Client: The target is a glutathione S-transferase C-terminal domain-containing protein from Sphingosinicellaceae, possibly one domain of it: MNTRRQYPGFALAADARADVRRVEALWEEGLARFGGPWLAGPDWGAADIMFTPVASRFTTYDVALSPAAEGLRQRLMAHPFMAEWCAAAETEGHVLARYER

The starting design is a 94-residue minibinder: MSEAERRRLRRIKREFFREFRREIERDPDIELLVRLPIAGLYGGSKDPDSPASLLAVTESDLRLLLRLLEEVARETDSEIARKAARVLRRALAQ

This is the structural model for those sequences.
Amino acid sequence: MNTRRQYPGFALAADARADVRRVEALWEEGLARFGGPWLAGPDWGAADIMFTPVASRFTTYDVALSPAAEGLRQRLMAHPFMAEWCAAAETEGHVLARYER
Amino acid sequence: MSEAERRRLRRIKREFFREFRREIERDPDIELLVRLPIAGLYGGSKDPDSPASLLAVTESDLRLLLRLLEEVARETDSEIARKAARVLRRALAQ
């Protein structure tokens, strides 16, 4: 479930920005070298799978990204694998909440 | 993120690099996978109280990702997905 958190300083934190820029740079490199729309080229693959948690968190925290990286984030969020990720992560959260009752 | 979790994620980086050493130059998916720890989000944050820690990939994320990756490997017969799952399984078992 989308549980928005308000972090007014999140986008300004130096180490958060550095981590985001490292991911941006890698995404931009893959898209440029291999032609897109996915990280290693025309087919969704293992690299896209491994970045699923990152793309989900970029979405959850409304992280500002370069145009190319934003495009990839949107494509990753639209892929059926992301729906499986979100459903599985939501189930984990529901289990914890039920324990606390 | 705890220091123990950071050490485990650094170990995953080393195991990934070791497992795919010969394939890195020939397969773009593998090259990108080896760079995951370089992005810093797999435990690169230096301050556990920083907002950056909210972007970190946790052990819980990796266990969930492993489960889903195993499904992908089975459904698509993907060798790369099987190898990535093997690395994560080995690292998370320790």

What is the site like?

Consultant: It is largely helical, with hydrophobic target residues such as I49, M50, F81 and W85 alongside charged ones such as E29 and R57. The binder meets it with helix 2, helix 3 and the loop between them. All structures here are modeled, so every binding effect is a prediction rather than a measurement.

Client: What does R35P+L55I do?

Consultant: It is predicted to be deleterious, so the starting design stays. Binder R35 in helix 2 forms a salt bridge with target E29, and loop residue L55 rests against target F58. The mutant has no reliable pose. Proline may distort the helix, or isoleucine may fit the loop poorly.

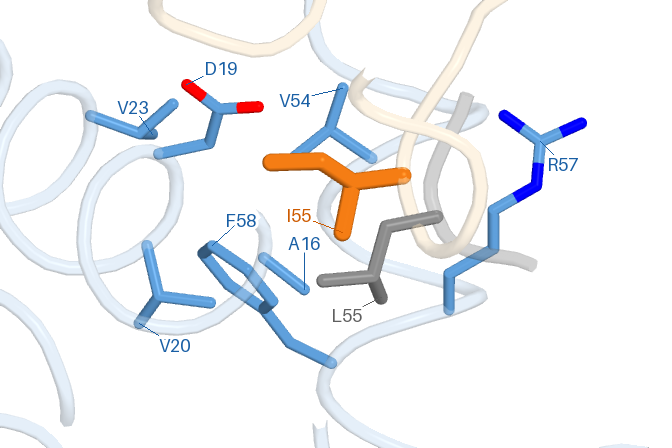
L55I, with the old side chain gray, the new one orange, and target residues including V20, V54 and F58 blue. In every panel, a dashed line is a polar contact in that particular model; a bond that most other predictions lack is treated as absent in the text.

Client: And P37S+S45K?

Consultant: Predicted binding is stronger, and this becomes the current lead. In helix 2, P37 has no steady contact, whereas serine lies against target M50. In the loop, S45 only grazes target D19, whereas lysine forms salt bridges with target D15 and D19. A long, positive side chain plausibly suits that acidic patch, though either substitution could carry the gain.

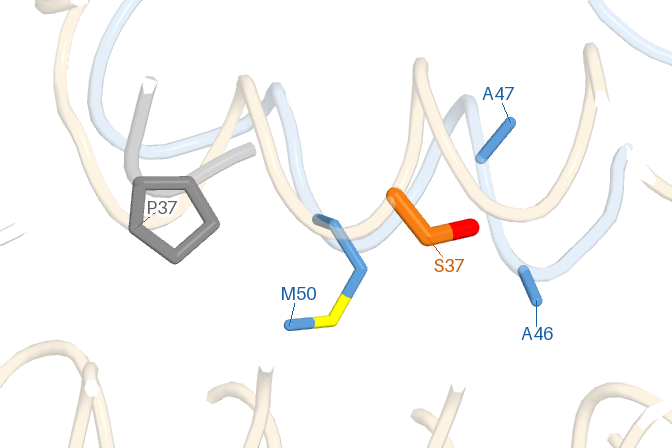
P37S beside target A46, A47 and M50.

Client: How does L32E+S53G compare with that lead?

Consultant: It is computed to be unfavorable. Binder L32 in helix 2 covers target E29, R33 and F34. Glutamate pairs with R33, but gives up F34 and sits near the like charge of E29. Glycine removes the loop's hydrogen bond from S53 to target D19, and the pose shifts. The new salt bridge apparently cannot repay these costs.

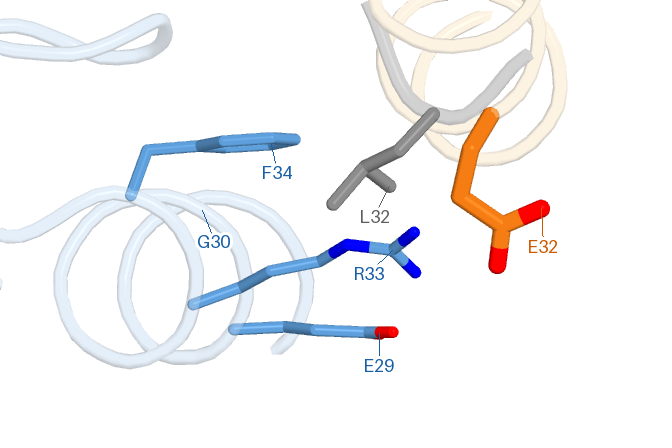
L32E near target E29, R33 and F34.

Client: What about A52I+L54R?

Consultant: It is expected to reduce affinity greatly. In the binder's loop, A52 brushes target D15 and L54 leans on target Y61. The mutant cannot be placed with confidence, so repulsion between the new arginine and target R57 is only a possibility.

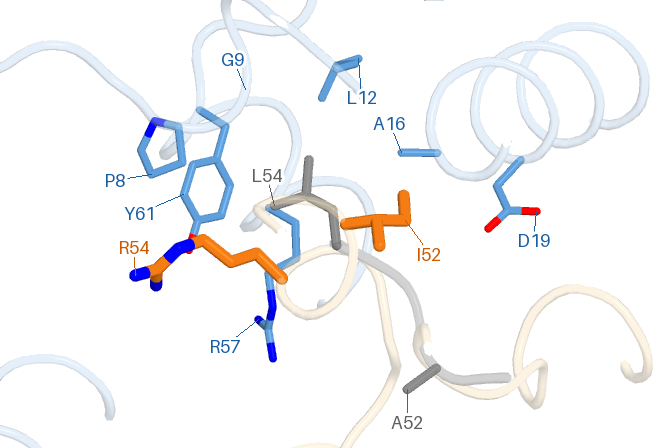
A52I+L54R overlaid on the earlier pose, with target A16, D19, R57 and Y61.

Client: How does A39E+L64F fare?

Consultant: Predicted binding is far weaker. A39 in helix 2 touches target F51, and L64 in helix 3 touches target W85. No dependable pose emerges for the mutant. Burying a charge against F51 could be costly, and the larger ring may add crowding.

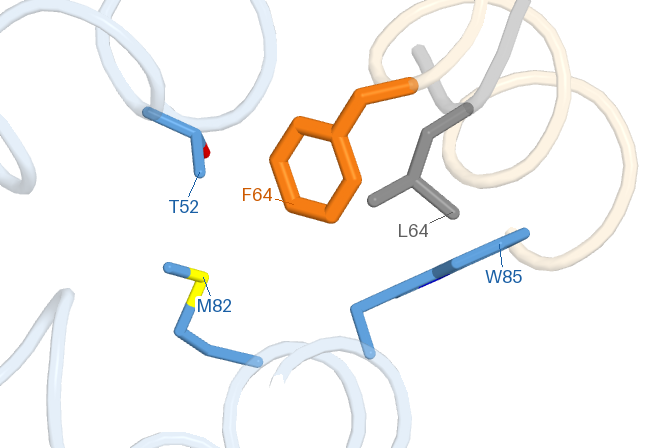
L64F with target T52, M82 and W85.

Client: And P28Y+A39M?

Consultant: This pair is predicted to be deleterious. In helix 2, tyrosine loses P28's faint touch on target R33. Methionine reaches beyond target F51 to R22 and L26, but contacts rearrange elsewhere, with binder L33 leaving target F34 and binder L68 leaving target I49. More local contact need not mean a better overall fit.

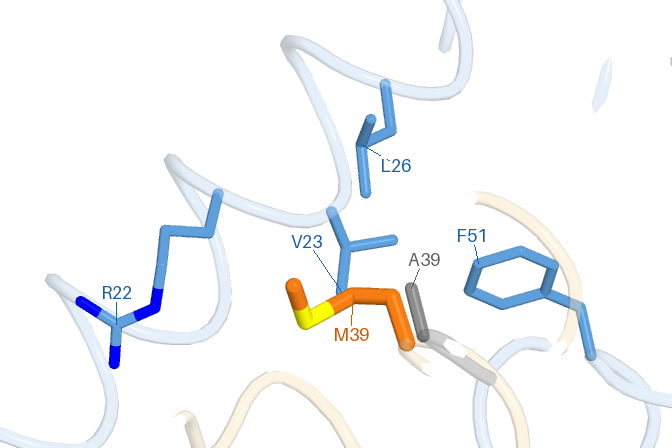
A39M among target R22, V23, L26 and F51.

Client: What happens with L32I+A39L?

Consultant: Affinity is expected to fall. Isoleucine keeps target E29 and F34 but loses R33, while leucine keeps target F51 and adds L26. The salt bridge from binder K45 to target D19 also disappears. Both substitutions stay hydrophobic, which suggests that shape matters along helix 2.

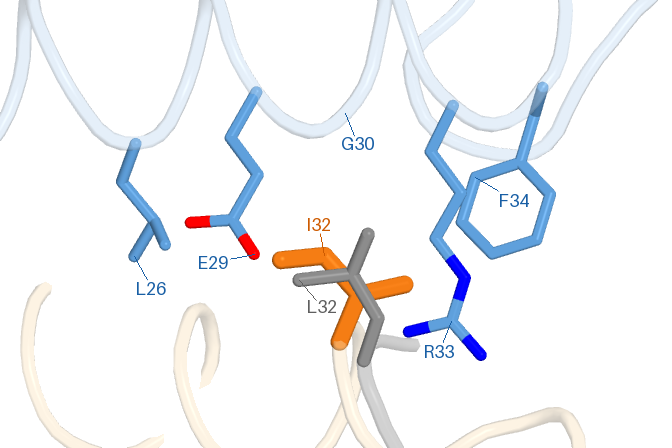
L32I beside target E29, R33 and F34.

Client: What of R35M+E79P?

Consultant: It is computed to be favorable and becomes the current lead. Methionine gives up R35's salt bridge with target E29, and binder position 79, in the loop after helix 3, has no steady contact before or after. The contacts do not explain the gain, though that bridge appears dispensable.

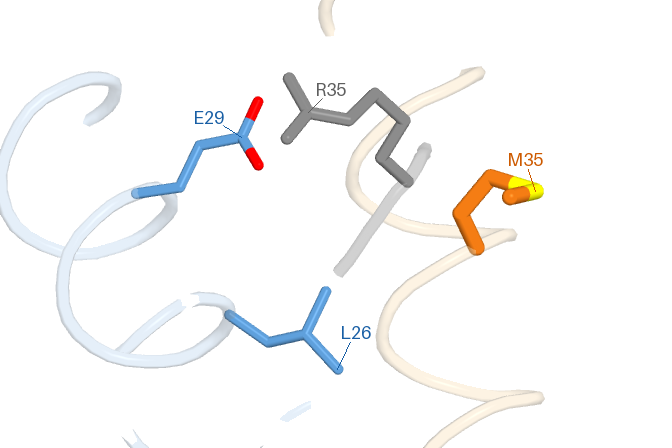
R35M near target L26 and E29.

Client: How does K46Y+L68F do?

Consultant: It is predicted to be strongly deleterious. Tyrosine loses the light contact of loop residue K46 with target R22. In helix 3, L68 nestles among target I49, F81 and W85, whereas phenylalanine meets F81 and E84. Binder K45 also loses both salt bridges, so the damage may involve both the hydrophobic and acidic patches.

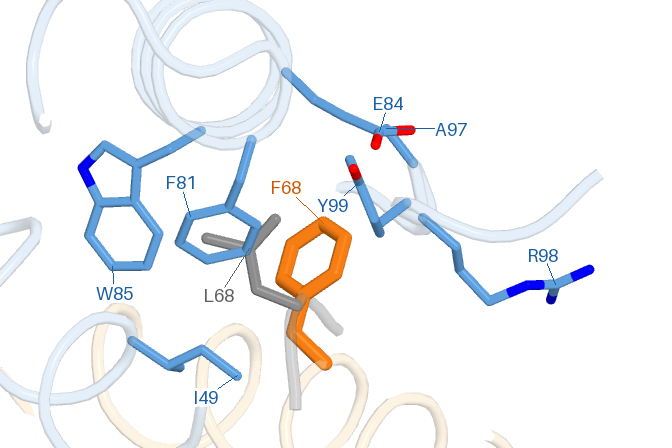
L68F with target I49, F81, E84 and W85.

Client: And L32R+A39I?

Consultant: Predicted binding is much weaker. The lead sets L32 against target E29, R33 and F34, and A39 against target F51, but the mutant's placement is uncertain. Arginine might repel R33, and branched isoleucine might crowd F51.

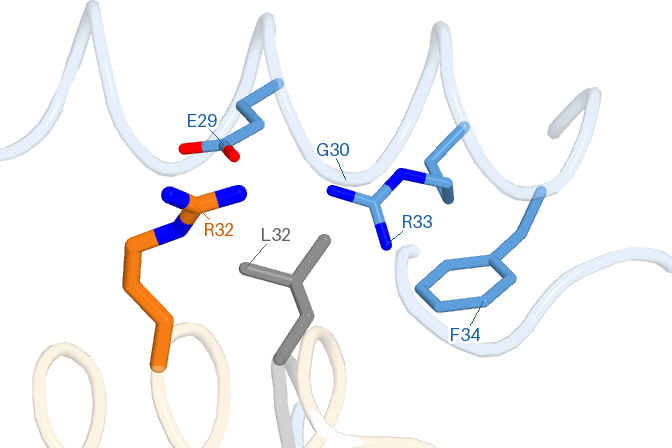
L32R overlaid on the earlier pose, with target E29, R33 and F34.

Client: What does L36V+K45W give?

Consultant: A large loss of affinity is expected. L36 in helix 2 contacts target L26 and F51, and binder K45 pairs with target D15 and D19. There is no trustworthy pose to inspect, but valine has less reach and tryptophan cannot form those salt bridges.

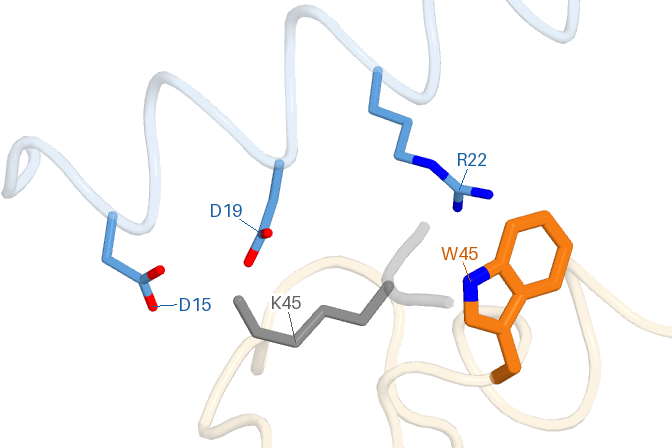
K45W overlaid on the earlier pose, with target D15, D19 and R22.

Client: How about D29R+R67D?

Consultant: It is computed to be highly unfavorable. D29 in helix 2 pairs with target R33 and touches F34, while R67 in helix 3 hardly reaches target A88. The mutant finds no convincing pose. Both charges reverse, and placing arginine opposite R33 plausibly turns attraction into repulsion.

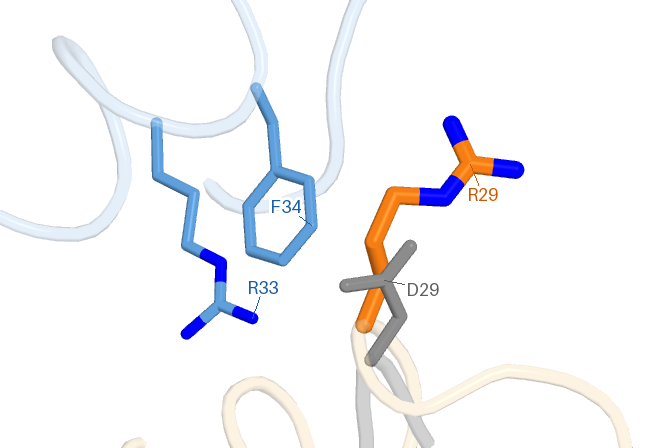
D29R beside target R33 and F34.

Client: And G44W+R67T?

Consultant: This is expected to reduce affinity sharply. Binder G44 in the loop makes a backbone hydrogen bond to target R22, and R67 skims target A88, but neither replacement holds a steady contact. Binder K45 also loses target D15. The loop may need a backbone shape that glycine adopts easily.

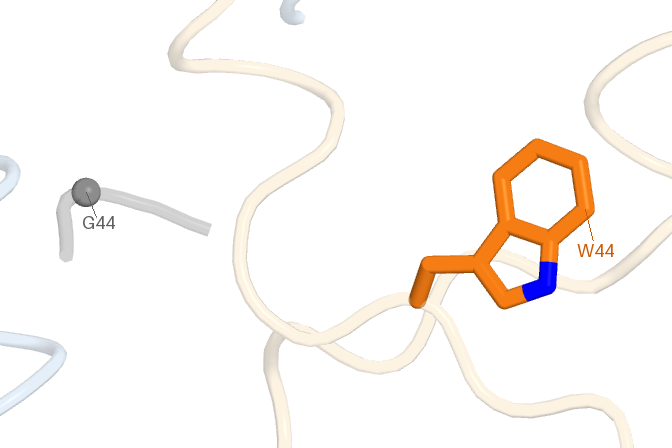
G44W, with no target residue near enough to be drawn.

Client: What about G44S+L64F?

Consultant: Predicted binding is weaker. Serine loses glycine's hydrogen bond and only brushes target D19 and R22. Phenylalanine keeps target W85 and adds M82. Binder K45 again loses target D15, consistent with glycine helping to position the loop, although L64F may share the blame.

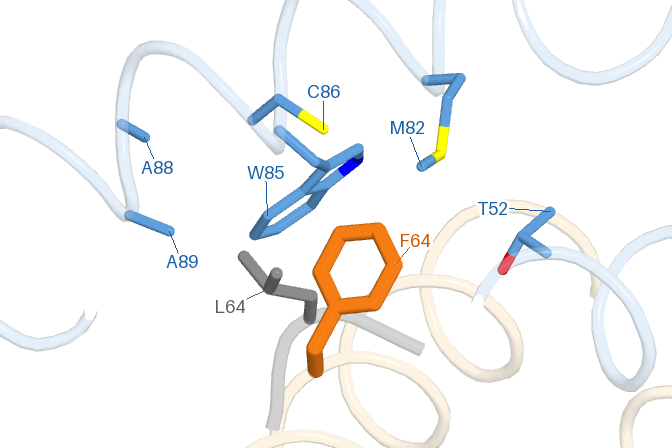
L64F among target M82, W85, A88 and A89.

Client: How does R26E+S78D fare?

Consultant: It is predicted to be beneficial and becomes the current lead. Position 26 in helix 1 has no steady target contact either way. Loop residue S78 has none either, but aspartate hydrogen-bonds to the backbone of target A46, and binder P28 gains a backbone hydrogen bond to target R33. A carboxylate suits exposed backbone amides at the start of a helix, which may explain the gain, though R26E could contribute.

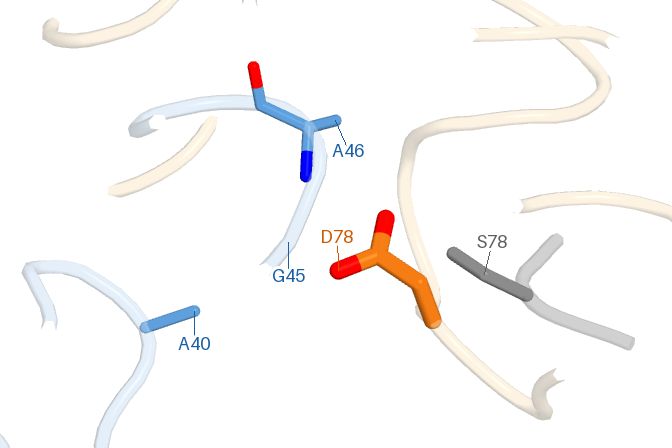
S78D near target A40, G45 and A46.

Client: And P28A+D61E?

Consultant: The pair is computed to be very unfavorable. Alanine loses P28's hydrogen bond to target R33. In helix 3, glutamate keeps D61's salt bridge with target R57 but trades target P53 for W85. The pose shifts, and binder L32 leaves target E29, R33 and F34. Either the lost proline or the longer acid could be unseating helix 2.

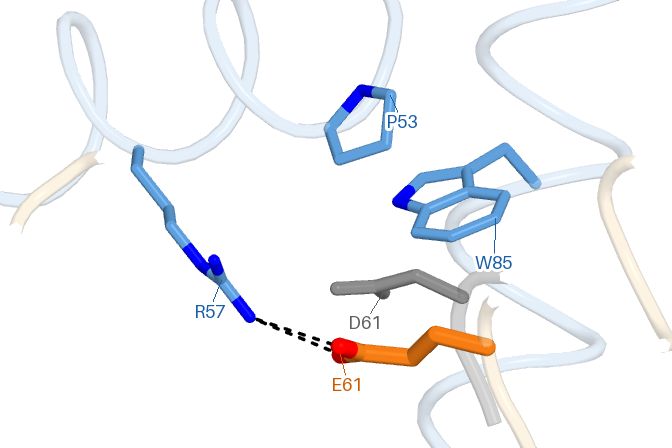
D61E with target P53, R57 and W85.

Client: Which design is best overall?

Consultant: The one carrying R26E+R35M+P37S+S45K+S78D+E79P. Its predicted binding is far stronger than the starting design's, and its interface is modeled with confidence.

Its sequence is: MSEAERRRLRRIKREFFREFRREIEEDPDIELLVMLSIAGLYGGKKDPDSPASLLAVTESDLRLLLRLLEEVARETDDPIARKAARVLRRALAQ

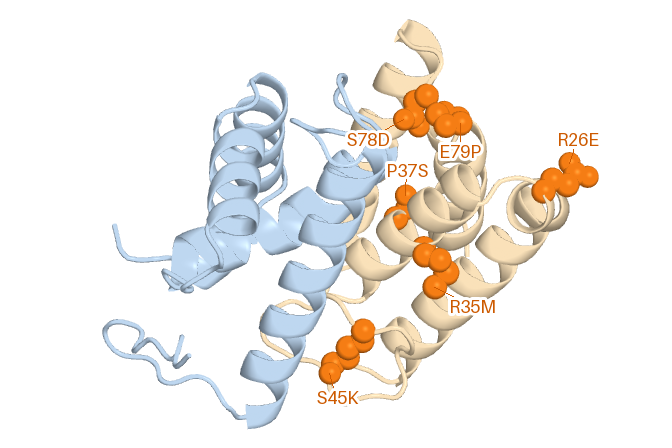
The final complex, with the target pale blue, the binder pale orange, and side chains that differ from the start as orange spheres.

Client: So what does this target want from a binder?

Consultant: The predictions favor aliphatic side chains over its hydrophobic surface. In helix 2, L32 covers target F34, while L36 and a small A39 meet target F51. Loop residues L54 and L55 lie on target Y61 and F58. In helix 3, L64, L65, L68, L69 and V72 spread across target I49, M50, F81 and W85.

Around that core, they favor matched polar partners: binder K45 and S53 for target D19, binder D29 for target R33, binder D61 for target R57, and binder D78 for the backbone of target A46. The favored design also has a small S37 against target M50 and retains glycine at binder position 44.

They disfavor mutants with charge at binder position 32, larger residues at 39 or 44, phenylalanine at 64 or 68, replacement of P28, or loss of the matching charges at 29 and 45. Because the substitutions come in pairs, each of these single-position preferences remains an inference.